# Minibinder design against a Rothia NIPSNAP domain protein

The target is a NIPSNAP domain-containing protein from Rothia, and the sequence used here may be just one domain of it.

Target sequence: MSSDASDRESEQNSQFGAEKETAPVVEMVRFRVIAGQEAAAREWVAYLRDHPTQFRETMIPERMQVETILSDEQEDRLHLTWFSVQLPGGAPVQDSEHELDRIHLDYWHRCIDPDWGPQRLTPEIFMTSEPVQRAFEQ

The starting design is a 63-residue minibinder: ARFLTPPEYARELVVFVRRELKADSPASAEFIRERAERFLRYKADDPEFAETVAQLREILRQV

This is the structural model for those sequences.
């Protein structure tokens, strides 16, 4: 039977050539921290960093494949940026049963300035090496 | 630990305000009321958030 060749071609599909419903969604979104809440925001990031197993557990129901949180300061204001690669069909973070996400959302309400932005960047290119692409297709 | 989009934040804010105002803590209630009032100040005239604005106004009226 020749199904192996067909399966290999499916496994070698382009990283962003998949159908719209199966293609990864790449996002980069920058938020501003409320003035005066910078210490709480640093505490928040440290909490997430220090609980990597629990963090990874939240990514499963979200179908989150890559999640990176970056910071920068501009004009003495702290900003936090999410860069994410997520498959479609994941559960929203508001519905999470994970304690880490409850704490995450509590920090969100405390720290993120709802009156600013967010600034959303448009991804123009997202490229992975072949081994990483294969991991995405599993 | 995904980020919240502005619409997601608005929906979560309504849930959060309802839940936390029942906590009876004076410090907690003051913070929560300020979060809701700030949203109202910024978004009261934005039609995308008209439902959230209405819900937050009703909640604040009850407390």
């Amino acid at each position: 039977m020749s199904s192996d060749a067909s399966d290999r071609e499916s496994e070698q599909n382009s990283q962003f050539g998949a159908e719209k419903e199966t293609a990864p969604v790449v996002e980069m979104v920058r938020f501003r921290v409320i003035a005066g809440q910078e210490a709480a925001a640093r505490e928040w990031v440290a909490y997430l960093r220090d609980h990597p197993t629990q963090f990874r557990e939240t990514m499963i129901p979200e179908r989150m494949q890559v999640e990176t949180i970056l910071s920068d300061e501009q004009e003495d204001r702290l900003h936090l940026t999410w860069f994410s690669v997520q498959l479609p069909g994941g559960a929203p973070v508001q519905d999470s049963e994970h304690e880490l996400d409850r704490i995450h959302l509590d920090y969100w309400h405390r720290c993120i300035d709802p009156d600013w932005g967010p600034q959303r960047l448009t991804p123009e290119i997202f490229m992975t090496s072949e081994p990483v692409q294969r991991a995405f297709e599993q | 630990a995904r980020f919240l989009t502005p619409p997601e934040y608005a929906r979560e804010l309504v849930v959060f305000v309802r839940r936390e105002l029942k906590a009876d803590s004076p410090a907690s209630a003051e913070f929560i009321r300020e979060r809701a009032e700030r949203f109202l100040r910024y978004k009261a005239d934005d039609p995308e958030f008209a439902e959230t604005v209405a819900q937050l106004r009703e909640i604040l009226r009850q407390v």

The site combines strands, helices and loops. The binder's N-terminal loop lies between target strand residues such as Glu27 and Trp82 and helical residues such as His104 and Trp108. Its first helix runs past target Asp106 and His109, and its second meets the target loop around Asp113 and Asp115. Nothing here has been measured: all structures and effects on binding are computational predictions.

## The binder's N-terminal loop

The first candidate, F3E, is predicted to impair binding. Binder Phe3 rests against target Glu27, Val29, Phe31, Trp82 and Trp108, whereas the mutant cannot be placed reliably. A carboxylate probably suits this largely hydrophobic pocket poorly, especially with an acid already there.

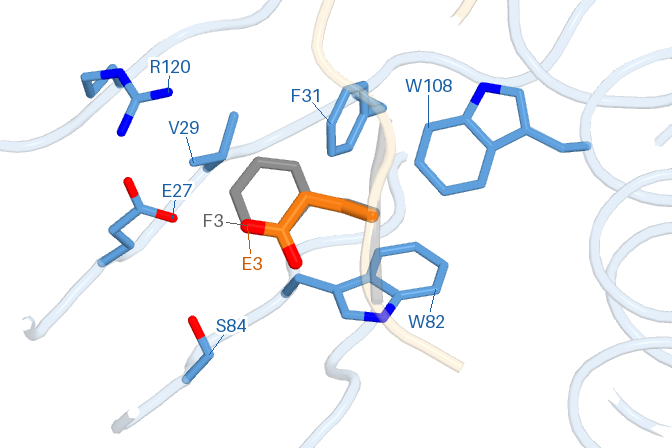
F3E near target Glu27, Val29, Phe31, Trp82 and Trp108, with the old side chain in gray, the new one in orange and target residues in blue. These views use one predicted model apiece and draw its polar contacts as dashes; some don't hold up in repeat predictions, and the text doesn't count them.

L4A, one position along, is expected to reduce affinity. Binder Leu4 touches target Leu105 and Trp108, and with alanine the binding mode becomes uncertain. A methyl group is plausibly too short to cover that nonpolar patch.

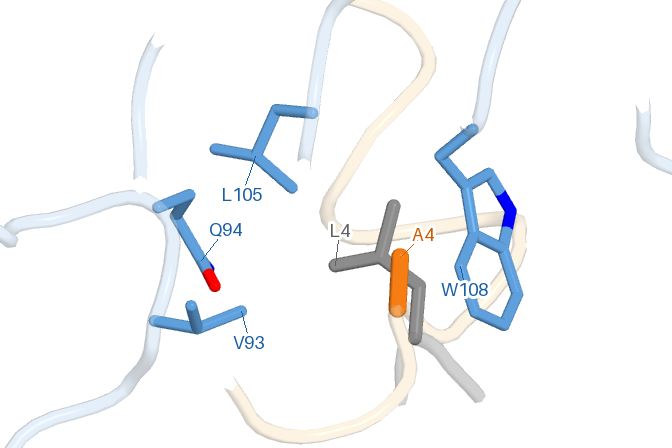
L4A with target Val93, Gln94, Leu105 and Trp108.

With A1R, the prediction is impaired binding. Binder Ala1 nestles against target Phe55 and His104, its backbone hydrogen bonding to Thr58, Glu62, Trp82, Asp101 and His104. The arginine variant yields no dependable complex, perhaps because so enclosed a terminus lacks room for a long side chain. The starting sequence remains the best design so far.

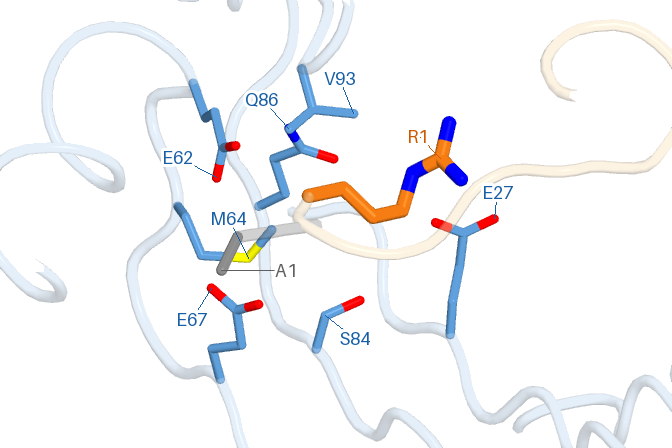
A1R laid onto the earlier design's pose, near target Glu27, Glu62, Met64, Glu67 and Gln86.

## Aromatic side chains of the loop and first helix

Together, F3Y and Y9F are expected to enhance affinity. Binder Tyr3 keeps the phenylalanine's contacts and adds hydrogen bonds to target Glu27 and Arg120, while binder Phe9 meets target Trp108, His109 and Pro114 just as tyrosine does. In the second helix, binder Arg35 gains hydrogen bonds to the backbone of target His109 and Arg110, and binder Arg38 reaches target Ile34. The new hydroxyl is an attractive explanation, but neither mutation is tested alone. Both enter the best design so far.

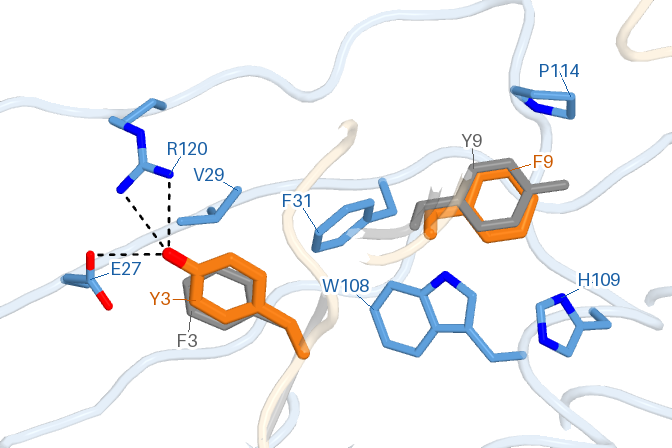
F3Y and Y9F with target Glu27, Phe31, Trp108, His109, Pro114 and Arg120.

F16Q, in the first helix, is predicted to impair binding. Like the phenylalanine, binder Gln16 touches target His109, and it adds a hydrogen bond to Asp106. Binder Glu12 also contacts His109. These gains apparently fail to replace a broad aromatic face, and Phe16 stays.

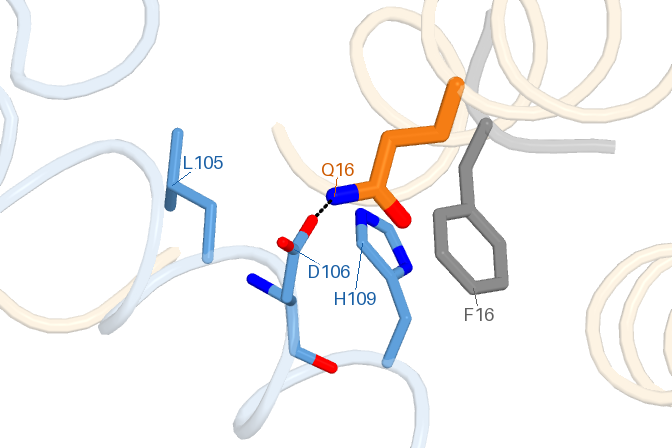
F16Q beside target Leu105, Asp106 and His109.

A large drop in affinity is expected from Y3H with F16D, and no trustworthy bound arrangement emerges. Histidine may fill the pocket of binder Tyr3 less well and fall short of target Glu27 and Arg120. Aspartate removes the ring next to target His109 and could repel Asp106. Either mutation might be responsible.

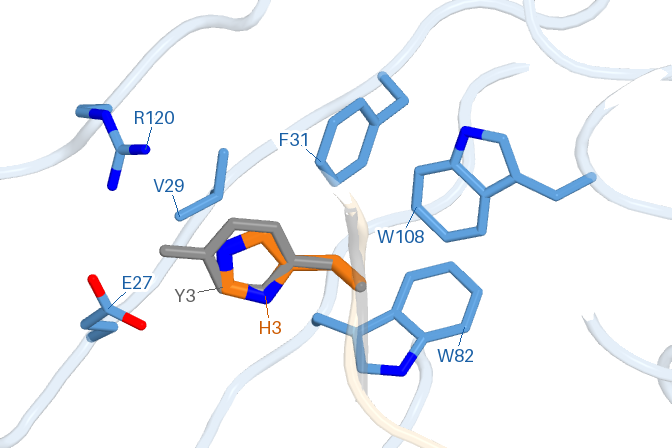
Y3H with target Glu27, Val29, Phe31, Trp82, Trp108 and Arg120.

## The loop and the two helices

The candidate combining A1P and Y42A is predicted to improve binding. Binder Pro1 retains target Phe55 and His104 and extends to Leu48 and Leu100. Its backbone still hydrogen bonds to Trp82 and His104, though no longer to Thr58, Glu62 or Asp101. In the second helix, Ala42 maintains the tyrosine's contact with target Asp115, and elsewhere binder Phe9 picks up target Ile112. A compact ring filling a nonpolar recess could outweigh the lost hydrogen bonds, although Y42A may contribute too. Both mutations are carried forward.

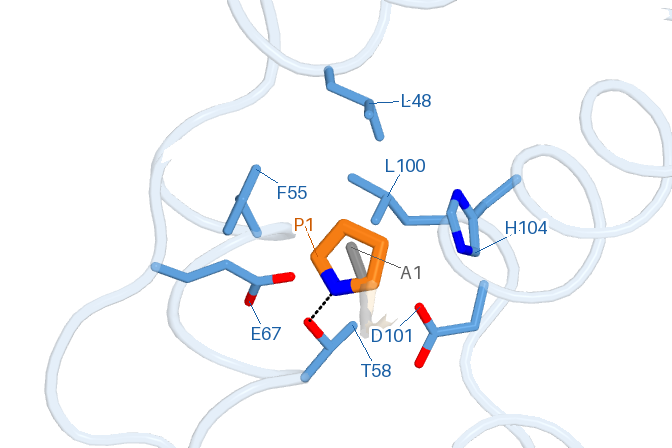
A1P among target Leu48, Phe55, Thr58, Leu100, Asp101 and His104.

Pairing F9S with F31R is expected to reduce affinity. Binder Ser9 exchanges the ring's contacts with target Trp108, His109, Ile112 and Pro114 for a hydrogen bond to Trp108. The binder's own Phe31, in the second helix, leans on target Arg110, but arginine there finds no stable partner, possibly through charge repulsion. Binder Arg2 also loses its backbone bond to target Glu62, and binder Arg35 lets go of target Ile34 and the Arg110 backbone. Lost aromatic surface at either position could explain the result.

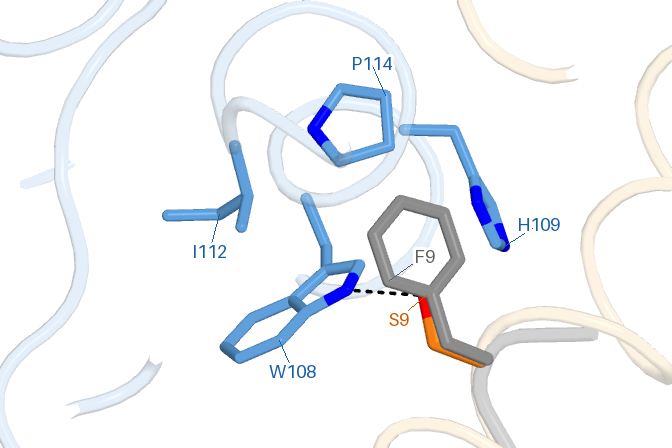
F9S with target Trp108, His109, Ile112 and Pro114.

R38E and A42G, both in the second helix, are predicted to impair binding severely. Binder Arg38 lies against target Ile34 and Pro114, whereas glutamate puts a negative charge close to Asp113. Gly42 only grazes target Asp115, and binder Arg35 loses its bond to the target Arg110 backbone. Repulsion from the acidic loop is a likely cause, though glycine may also loosen the helix.

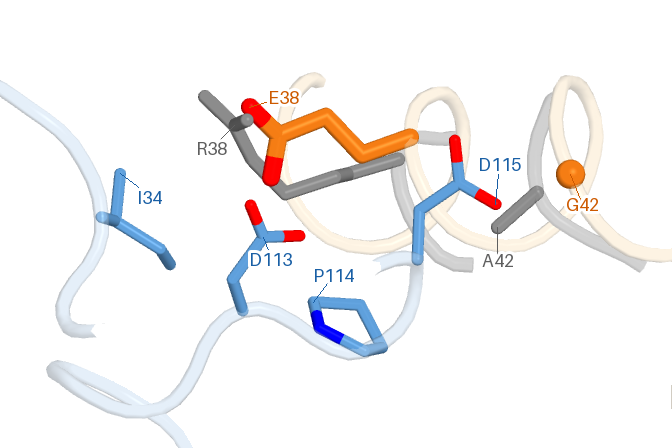
R38E and A42G beside target Ile34, Asp113, Pro114 and Asp115.

Affinity is expected to fall sharply when Y3M accompanies E8L. Binder Met3 touches the same pocket residues as tyrosine but lacks its hydrogen bonds to target Glu27 and Arg120. In the first helix, Leu8 meets target Gln94 as glutamate does. Backbone bonds also disappear from binder Pro1 to target Trp82 and from binder Arg2 to target Glu62 and Glu67. This suggests that tyrosine helps seat the whole loop, although E8L may share the blame.

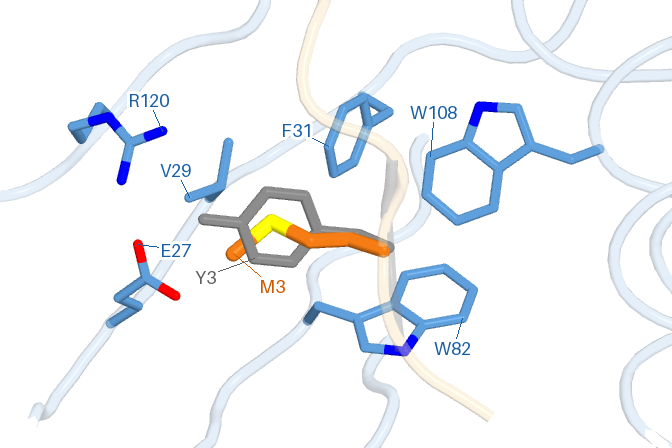
Y3M with target Glu27, Val29, Phe31, Trp82, Trp108 and Arg120.

R2A plus K43R is predicted to impair binding. Binder Arg2 forms a salt bridge with target Glu27, hydrogen bonds to Gln86 and contacts Met64. Alanine gives up these and the backbone bond to Glu67, keeping its contact with Val93 and backbone bonds to Glu62 and His104. Binder position 43 stays peripheral, brushing target Gly117 instead of Pro114. Binder Arg41 gains a salt bridge with target Asp115, but the losses at position 2 probably matter more.

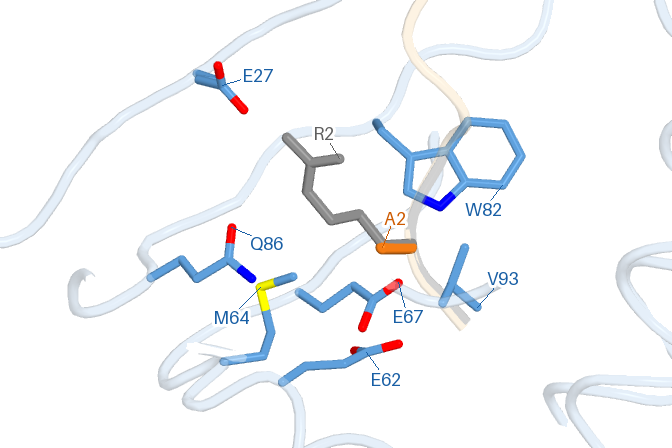
R2A among target Glu27, Glu62, Met64, Glu67, Gln86 and Val93.

## Around target Pro114 and His109

On its own, F39M is expected to enhance affinity greatly. Both phenylalanine and methionine at this position in the binder's second helix contact target Pro114, so the contacts do not explain the gain. A flexible side chain may simply settle better against the proline. This candidate becomes the best design so far.

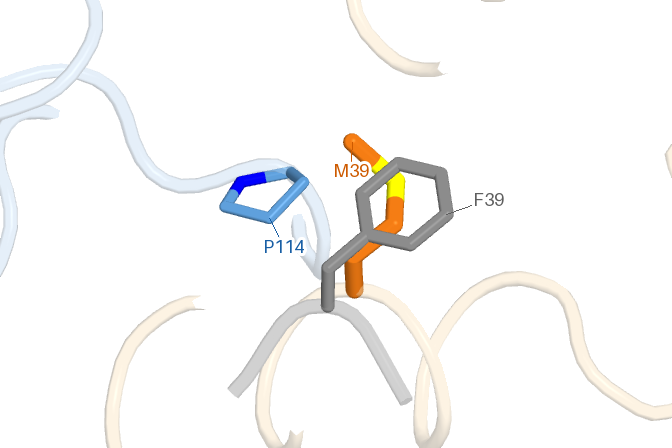
F39M next to target Pro114.

The next candidate adds F16Q and K22A and is predicted to impair binding substantially. Binder Phe16 now rests on both target Asp106 and His109, while glutamine reaches only His109. The salt bridge from binder Arg19 to Asp106 also disappears. Neither lysine nor alanine at binder position 22 engages the target consistently, which points toward position 16.

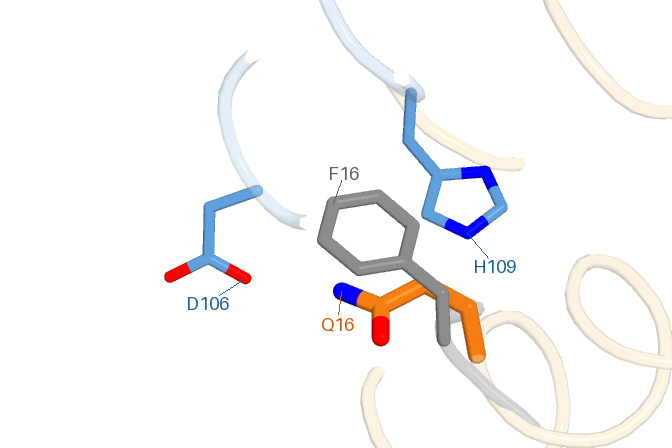
F16Q, from the candidate that also carries K22A, with target Asp106 and His109.

For F16Q with M39W, the expectation is much lower affinity. Binder Gln16 again lacks the contact with target Asp106, and binder Trp39 meets target Pro114 as methionine does. Binder Glu12 gains target His109, but binder Arg38 loses a salt bridge that it makes with target Asp113 in the best design so far. The bulky indole might disturb that region, though its effect cannot be separated from that of F16Q.

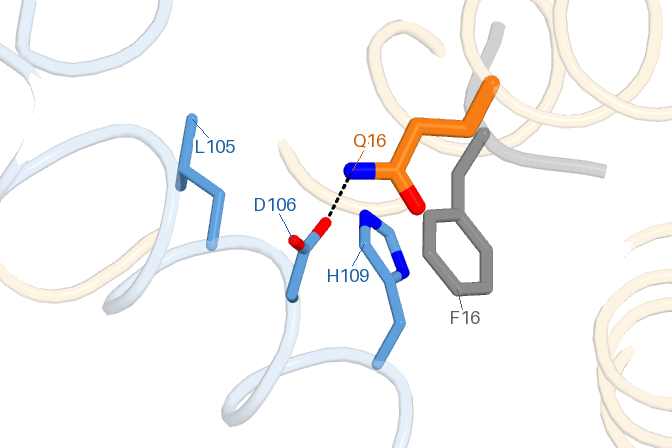
F16Q, from the candidate that also carries M39W, with target Leu105, Asp106 and His109.

F16Q alone, now with Met39 in place, is predicted to impair binding strongly. Glutamine keeps target His109 but loses Asp106, and the salt bridge between binder Arg19 and Asp106 breaks. This mutation is therefore enough for a large predicted loss, so the two preceding candidates say little about K22A or M39W. The ring probably helps hold the first helix against the target.

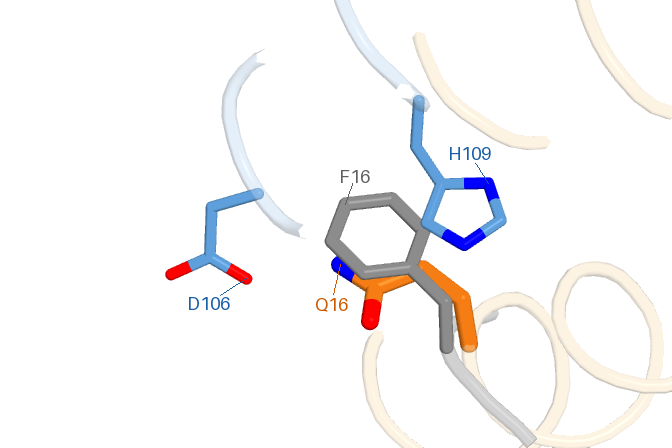
F16Q alone, beside target Asp106 and His109.

## The N-terminus and the start of the first helix

P1Y combined with L4V is expected to reduce affinity markedly, and the complex cannot be modelled with confidence. Tyrosine may overfill the recess that binder Pro1 occupies among target Leu48, Phe55, Leu100 and His104. Valine may be too short to match binder Leu4 against target Leu105 and Trp108. Both readings agree with A1R and L4A, but neither is isolated here.

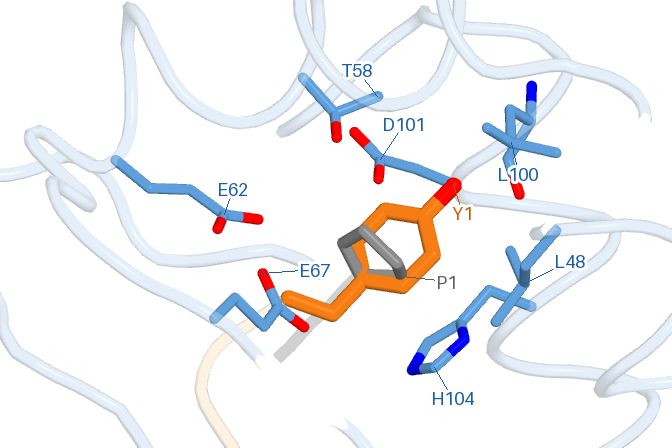
P1Y near target Leu48, Thr58, Glu62, Leu100, Asp101 and His104.

Much poorer binding is predicted for P6S with F9W. Serine loses the contact between binder Pro6 and target Pro118. Binder Trp9 keeps target Trp108, Ile112 and Pro114 but trades His109 for Asp113. Binder Glu20 comes close to the like charge of target Asp106, and binder Pro1 loses its backbone bond to target His104. A larger ring, a less rigid helix start, or both may shift the binder.

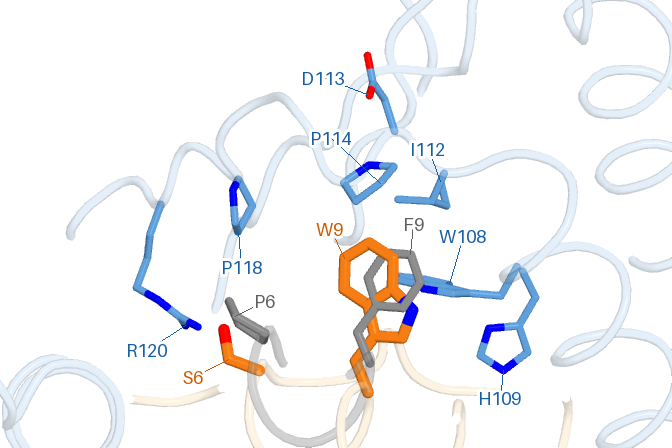
F9W and P6S with target Trp108, His109, Ile112, Asp113, Pro114 and Pro118.

## The interface as a whole

The best design overall is the F39M candidate, which also carries A1P, F3Y, Y9F and Y42A. It is predicted to bind far better than the starting design, with a confidently modelled interface.

Final sequence: PRYLTPPEFARELVVFVRRELKADSPASAEFIRERAERMLRAKADDPEFAETVAQLREILRQV

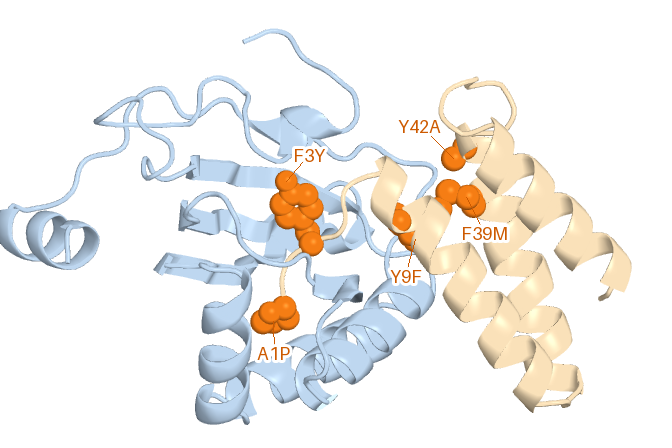
The final complex, with the target in pale blue, the binder in pale orange and side chains that differ from the start as orange spheres.

The predictions favor a binder anchored by its N-terminal loop. Position 1 suits a compact residue, with proline reaching target Leu48, Phe55 and Leu100. Position 2 suits arginine, paired with target Glu27. Position 3 suits tyrosine, whose ring meets target Val29, Phe31, Trp82 and Trp108 and whose hydroxyl can bond to Glu27 and Arg120. Position 4 needs a leucine-sized hydrophobic group against target Leu105 and Trp108.

Along the helices, they favor phenylalanine at binder positions 9 and 16, flanking target His109, and methionine at 39 against target Pro114. Alanine suffices at 42. In the final model, binder arginines 19, 38 and 41 complement target Asp106, Asp113 and Asp115, respectively. The clearest evidence concerns positions 1, 3, 4, 16 and 39, where mutations are tested singly, although the specific gains from Pro1 and Tyr3 come from paired mutations.

The predictions argue against bulky residues at binder position 1, shorter ones at 2 and 4, acids facing target Glu27 or Asp113, and polar replacements for the rings at binder positions 9 and 16, even when those replacements offer a new hydrogen bond.